Side-chain edits at the interface between a minibinder and a Sphingobacteriaceae acetyltransferase

The target is an acetyltransferase from Sphingobacteriaceae, possibly a single domain of it, with the sequence: MLSIFFSSPSETEKKNTLRLGPNATIDNTTFGEHVSIGKNCYLYNSKIGSYTYLSQGVSIMNTELGKFCSIAQNVLIGGGMHPSKTFVSTSPVFYSLSKQCGTTFSDSNYFREMGKTTIGNDVWIGANVVVFDDVIIGDGAIIGAGSIVTKDVQPYSIVFGSPAKHTRFRFDGDEIKFLQKLEWWNKDEEWLKLNYKDFHQIKLFKKKYNAEDNS

The starting design is a minibinder of 66 residues: DFYREINPNFSLRVRGDNLYVQNGEILDIFYVGDWEKVLKNVRERYSGQQLRDIEEFLRDWRRAQQ

Backbone model:
Amino acid sequence: MLSIFFSSPSETEKKNTLRLGPNATIDNTTFGEHVSIGKNCYLYNSKIGSYTYLSQGVSIMNTELGKFCSIAQNVLIGGGMHPSKTFVSTSPVFYSLSKQCGTTFSDSNYFREMGKTTIGNDVWIGANVVVFDDVIIGDGAIIGAGSIVTKDVQPYSIVFGSPAKHTRFRFDGDEIKFLQKLEWWNKDEEWLKLNYKDFHQIKLFKKKYNAEDNS
Amino acid sequence: DFYREINPNFSLRVRGDNLYVQNGEILDIFYVGDWEKVLKNVRERYSGQQLRDIEEFLRDWRRAQQ
């Protein structure tokens, strides 16, 4: 059964084409155009860019996720944090008003339990990836399946592992700079539809659009 | 709401500015304020009898707005 909750969004946020699978839970989250959310997804306090899809079982919290992203199944982004260095206990009952166990000893919030995660455009995140709070994943990055992303990922970097480590870039440095300047993900839909075949080879793409960019 | 149940697993609704297409467990939501755009988006997602049913529904809805 599908469940949709939109906290007091503007009417303009409802003008976008959206596909929802069964049992999706959506809270305080906005969407761009042509977004698809798979079954059993949980979305909280987030922003999802146009042409991004989430496969089944994806959880995203306190995150801005860009356009044209491919998020595979069972990915978890932003799960919250517990103190690990100076607090005697990791239990929120000593430091949080949240009452995760139904009660609290605390009279205030003494630890920031939720961070902000930012994921750029054209990012591919493989299955079963975990992305920590406060991580920034740059445009065009690829995160290999099963990885644990604990630190920022550079644009167009391919990372794998637990913790995820850089292995290589998708393109050479000049190509990356060109793509970051062009920001093709911000071109209008008609331009993208007319030119989609140009996206199939980076060297030809750069040659064609570098000349146009100089006009 | 402007509503039509085509069969137990396929129903159509316009509420506010949105068309809701319930197709089994999948819910597709389309903005209906731009007629050309809603038709384009629906045609990209549906075909055959389902598409004909949606198009007929939208035409009936639009006519009812007058």

The site centres on the target's short strand from Leu18 to Leu20, with Lys14 to Thr17 before it and Gly21 and Pro22 after it. Target loop residues Glu33 and His34 and helix residues Glu189 and Lys193 lie nearby. The binder's fourth strand runs along the target strand, with backbone hydrogen bonds from binder Leu27 to target Leu20 and from binder Ile29 to target Leu18, while its first helix presents polar and charged side chains. All structures and outcomes described here are computed, by assessing the interfaces of predicted complexes, and none is measured. Each mutant is made from, and compared with, the best design so far, called the parent sequence.

The first mutant is Ile29Met + Arg45Glu. Binder Ile29 rests against target Leu18 and Leu20, and binder Arg45, in the first helix, lies against the similarly charged target Arg19. The modelled interaction gets weaker, and the binder can no longer be placed reliably. A glutamate might be expected to suit a neighbouring arginine, but its effect cannot be separated from that of the strand edit.

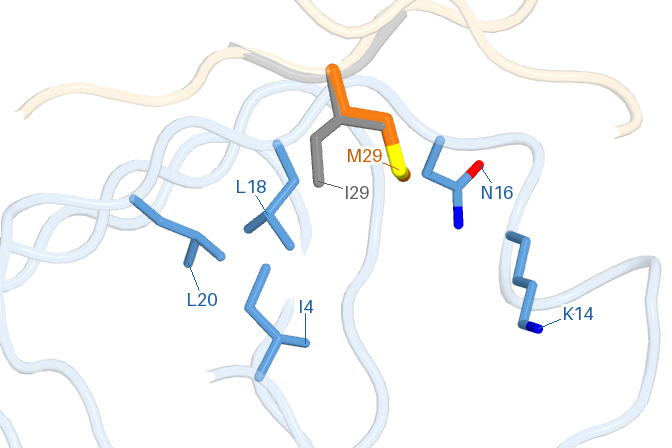
Ile29Met is overlaid on the parent's pose near target Leu18 and Leu20, with the old side chain gray, the new one orange and target residues blue. Each close-up shows one of several predicted models, with close polar atoms joined by dashes; the text goes by what most predictions agree on, which may be fewer bonds.

Arg45Met changes only the arginine beside target Arg19. This mutant is a better predicted binder and becomes the parent sequence. Met45 settles against target Thr17, and binder Asn41 gains a hydrogen bond to target His34. The benefit probably comes from removing a repulsion between positive charges while keeping a long side chain that can pack.

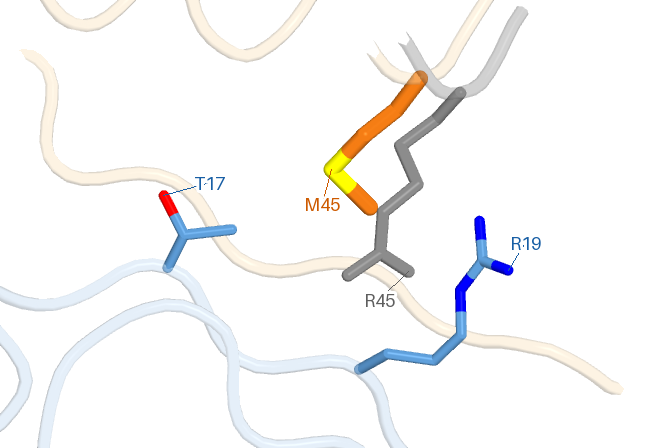
Arg45Met is shown with target Thr17 and Arg19.

Leu27Asp alters a strand residue that touches target Leu2 and pairs with the backbone of target Leu20. The modelled interaction gets much weaker, and no dependable arrangement of the complex emerges. Aspartate is generally a poor strand former and its charge is costly to bury, so it may disrupt the pairing.

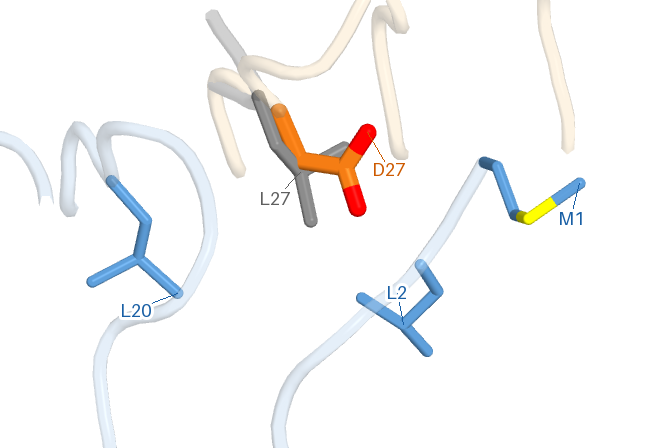
Leu27Asp is overlaid on the parent's pose beside target Met1, Leu2 and Leu20.

In the first helix, Asn41Asp replaces an amide that hydrogen bonds to target Thr17 and His34. Predicted binding strengthens, and the edit is carried forward. Asp41 keeps both bonds, and binder Lys37 gains one to target Thr17. The carboxylate may be a better hydrogen bond acceptor and may help position that lysine, apparently outweighing its closeness to the negative target Glu33.

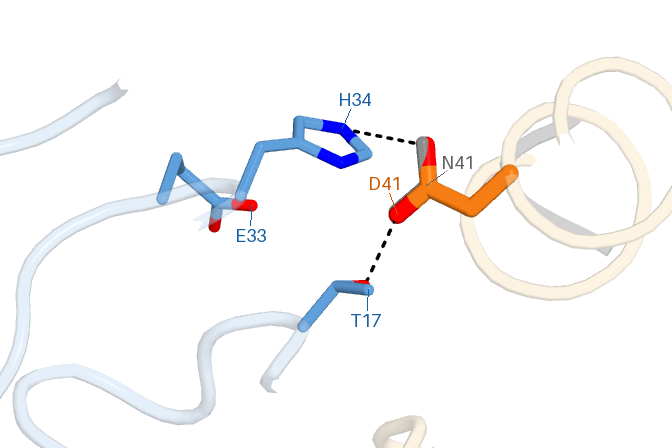
Asn41Asp is shown with target Thr17, Glu33 and His34.

The next mutant is Asn18Tyr + Lys40Arg. Binder Asn18, in the third strand, has no consistent contact with the target, whereas binder Lys40 forms a salt bridge with target Glu189 and sits near target Lys193. The result is a better predicted binder, and both edits join the parent sequence. Tyr18 lies against target Lys14 and hydrogen bonds to its backbone, while Arg40 loses the salt bridge and stays near target Lys193. The tyrosine's added reach is a plausible explanation, but neither edit is tested alone.

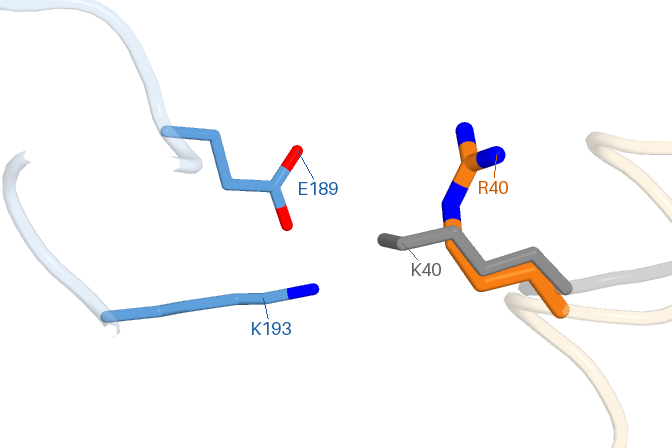
Lys40Arg is shown with target Glu189 and Lys193.

Glu25Tyr + Leu27Ala changes a binder loop residue that rests on target Pro22, together with the strand residue paired with target Leu20. This is a far poorer predicted binder, whose position on the target is uncertain. Alanine, like aspartate before it, may support the strand less well than leucine does, although the bulky tyrosine could also be responsible.

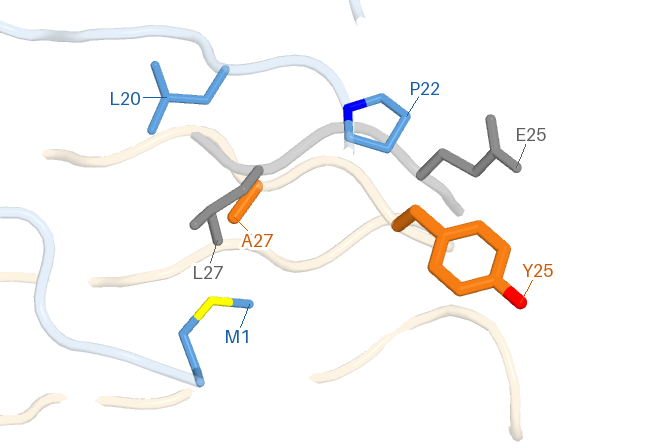
Glu25Tyr + Leu27Ala is overlaid on the parent's pose with target Met1, Leu20 and Pro22.

Glu5Arg reverses a charge in the binder's first strand, at a position with no lasting target contact. The modelled interaction is essentially unchanged, and the parent sequence stays as it is. Arg5 also finds no regular partner, which probably explains the indifference.

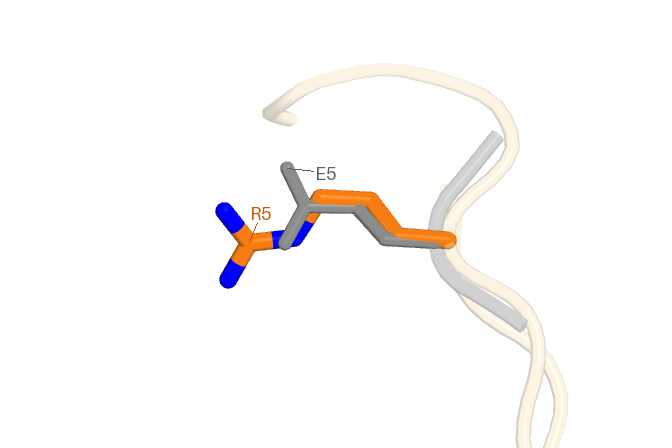
Glu5Arg is shown with no target residue near enough to draw.

Gln22Asn shortens a side chain in the binder's third strand that only grazes target Met1. Predicted binding becomes much weaker. Asn22 brushes target Leu2, binder Leu27 and Ile29 pick up contacts with target Ile4 and Phe6 respectively, and binder Glu25 leaves target Pro22. This suggests a rearrangement around the target's amino terminus, but the contacts do not explain so large a loss.

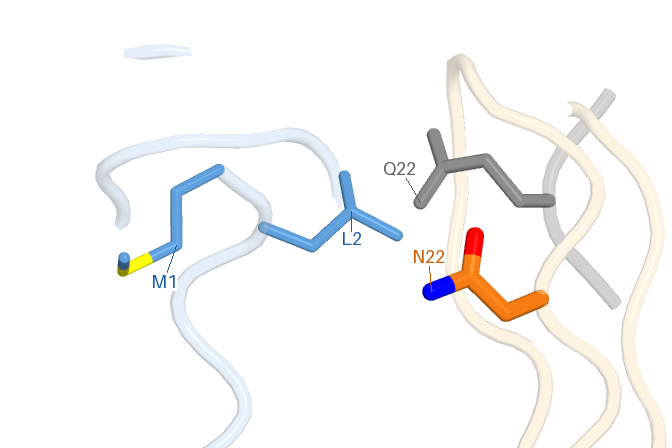
Gln22Asn is shown with target Met1 and Leu2.

Asp41Asn + Met45Arg restores two starting residues in the binder helix, where Asp41 bonds to target Thr17 and His34 and Met45 touches target Thr17. The modelled interaction weakens sharply. Asn41 retains only the bond to target Thr17, Arg45 returns to target Arg19, and binder Lys37 loses its hydrogen bonds to target Lys15 and Thr17. Renewed repulsion and a sparser polar network are the likely causes, in line with the earlier single edits.

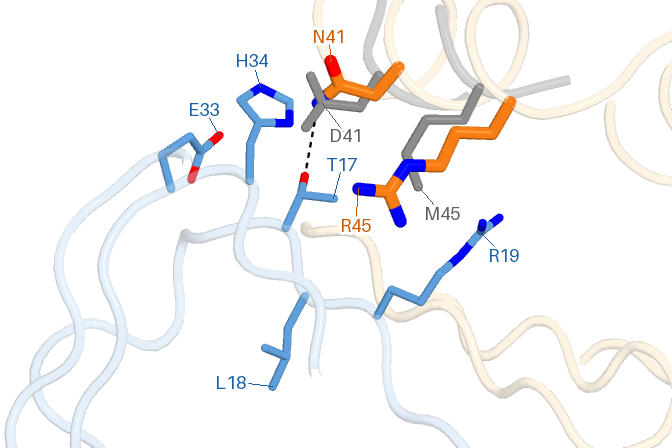
Asp41Asn + Met45Arg is shown with target Thr17, Arg19, Glu33 and His34.

Lys37Arg + Gln49Glu involves two binder helices. Lys37 hydrogen bonds to target Thr17 and the backbone of target Lys15 and forms a salt bridge with target Glu33, while Gln49 makes no persistent contact. The mutant is a much poorer predicted binder. Arg37 keeps the backbone bond and salt bridge but loses the bond to target Thr17. Glu49 remains unengaged, and binder Arg40 gains a salt bridge with target Glu189. The lost hydrogen bond may matter, though either edit could contribute.

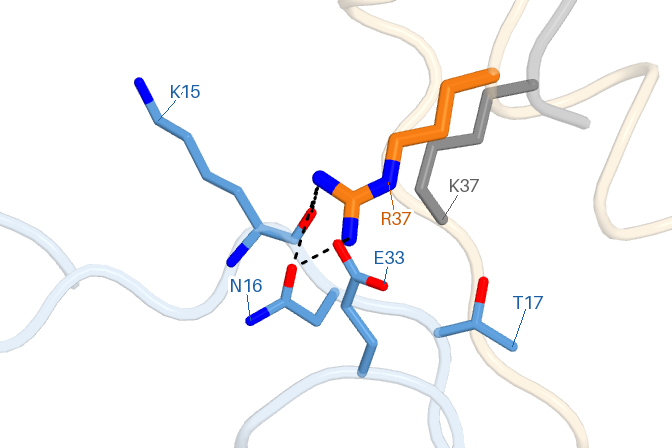
Lys37Arg is shown with target Lys15, Asn16, Thr17 and Glu33.

Gln22Tyr + Ile26Leu replaces the glutamine that skims target Met1 and a fourth-strand isoleucine lying against target Arg19. A much weaker modelled interaction results, with no trustworthy placement from which to read contacts. Tyrosine may be too large for its position, or the strand may need the beta-branched isoleucine.

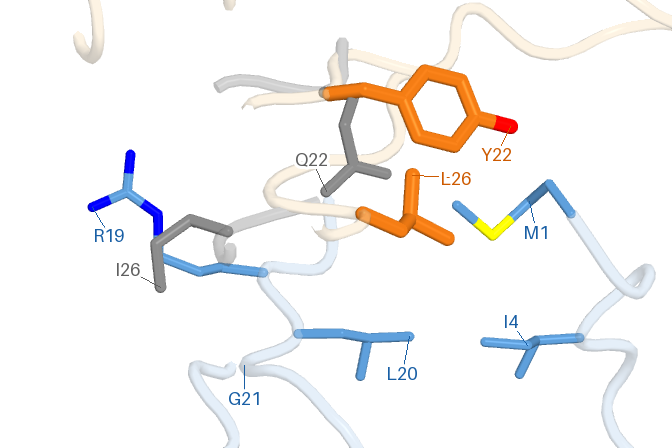
Gln22Tyr + Ile26Leu is overlaid on the parent's pose near target Met1, Ile4, Arg19 and Leu20.

Lys37Arg is next made alone, again replacing the lysine that links target Lys15, Thr17 and Glu33. Predicted binding is far weaker, so this edit suffices for a large loss. Arg37 keeps the salt bridge but now hydrogen bonds to target Asn16. Both arginine mutants lack the bond to target Thr17, suggesting that lysine's compact ammonium group fits among these partners better than a broad guanidinium group does.

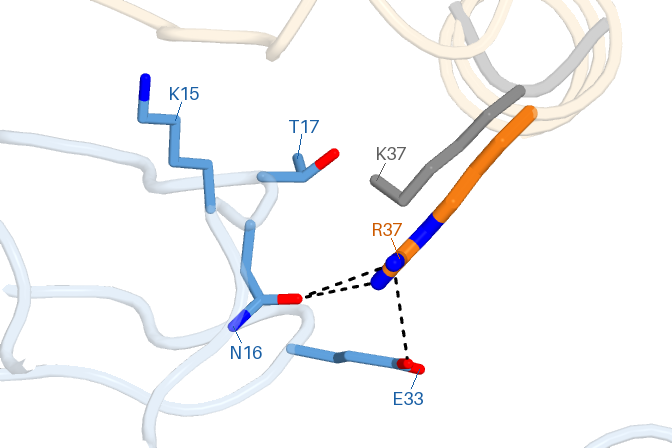
The single edit Lys37Arg is shown with target Lys15, Asn16, Thr17 and Glu33.

Asp28Leu + Ile29Val changes the middle of the binder's fourth strand, where Asp28 forms a salt bridge with target Arg19 and Ile29 nestles against target Leu18 and Leu20. The mutant proves a far poorer predicted binder, without a well-defined position on the target. Leucine cannot make the salt bridge and valine offers less nonpolar surface, so either edit could account for the loss.

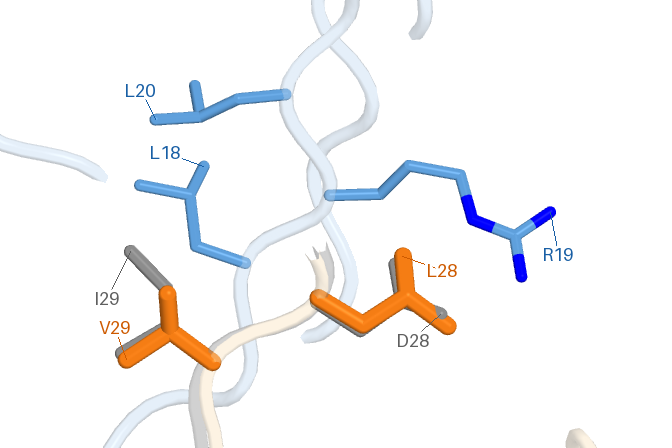
Asp28Leu + Ile29Val is overlaid on the parent's pose with target Leu18, Arg19 and Leu20.

Ile29Met, on its own, exchanges the isoleucine against target Leu18 and Leu20 for an unbranched side chain. The modelled interaction gets much weaker. Met29 keeps the backbone bond to target Leu18 but no longer packs against either leucine, and binder Lys37 loses its bond to the backbone of target Lys15. Shape appears to matter here as well as hydrophobicity, consistent with both double mutants at this position.

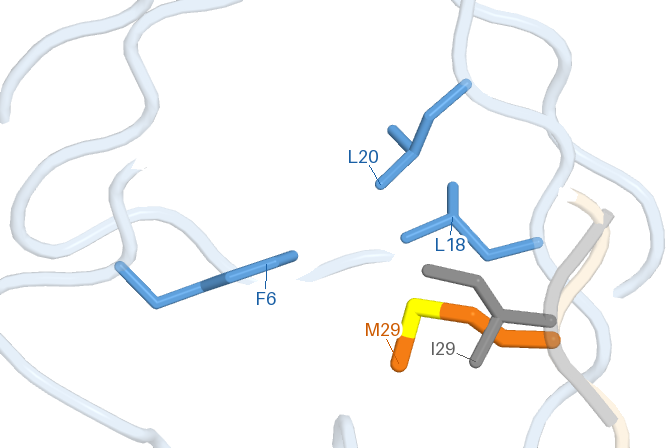
Ile29Met is shown with target Phe6, Leu18 and Leu20.

Glu25Asp shortens the binder loop residue that touches target Pro22. Predicted binding stays about level, and the edit is not carried forward. Asp25 still reaches the proline, so either acidic side chain seems adequate.

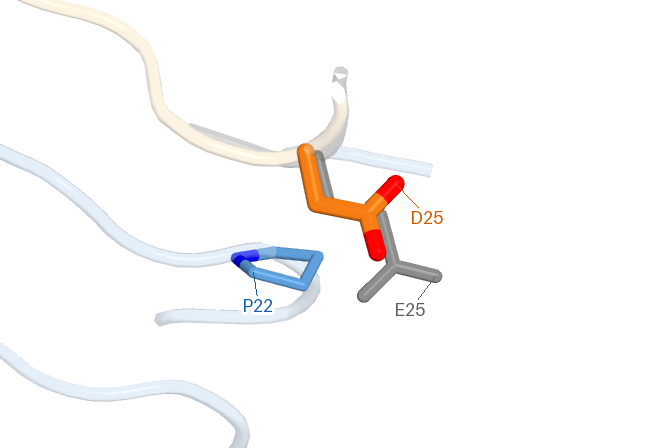
Glu25Asp is shown with target Pro22.

The best design overall, a far better predicted binder than the start and one with a confidently modelled interface, carries Asn18Tyr + Lys40Arg + Asn41Asp + Arg45Met: DFYREINPNFSLRVRGDYLYVQNGEILDIFYVGDWEKVLRDVREMYSGQQLRDIEEFLRDWRRAQQ

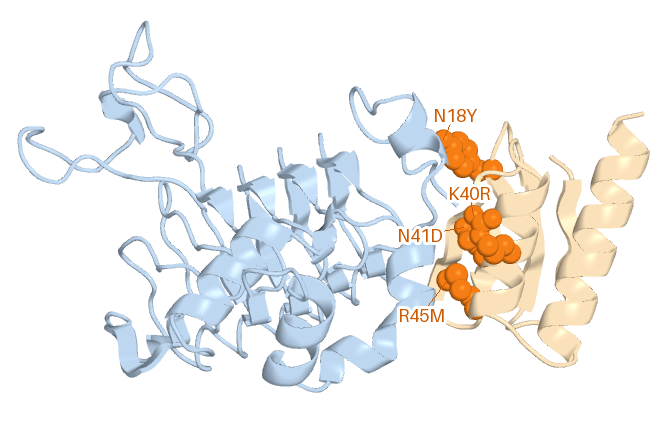
The whole final complex is shown with the target pale blue, the binder pale orange and the side chains that differ from the start as orange spheres.

Against this target, the predictions favor a binder strand that pairs with the backbone of target Leu18 and Leu20. On the binder, that means leucine at 27 and isoleucine at 29, where aspartate and methionine respectively are very costly. Binder Ile26 and Asp28, which meet target Arg19, also seem worth keeping, though the evidence comes only from paired edits. In the binder helix, the predictions favor lysine over arginine at 37 and aspartate over asparagine at 41, forming a polar network with target Lys15, Thr17, Glu33 and His34. Binder position 45 does better with a neutral methionine against target Thr17 than with a positive charge beside target Arg19.

At the margins, binder Tyr18, which reaches target Lys14, is favored jointly with binder Arg40, and the unedited binder Glu44 forms a salt bridge with target Lys193. Binder Gln22 is best left alone despite its light contact, whereas position 25 accepts either acid and position 5 tolerates a charge reversal. Even conservative edits deserve caution at binder positions 22, 29 and 37, where keeping the chemistry but changing the shape greatly weakens predicted binding.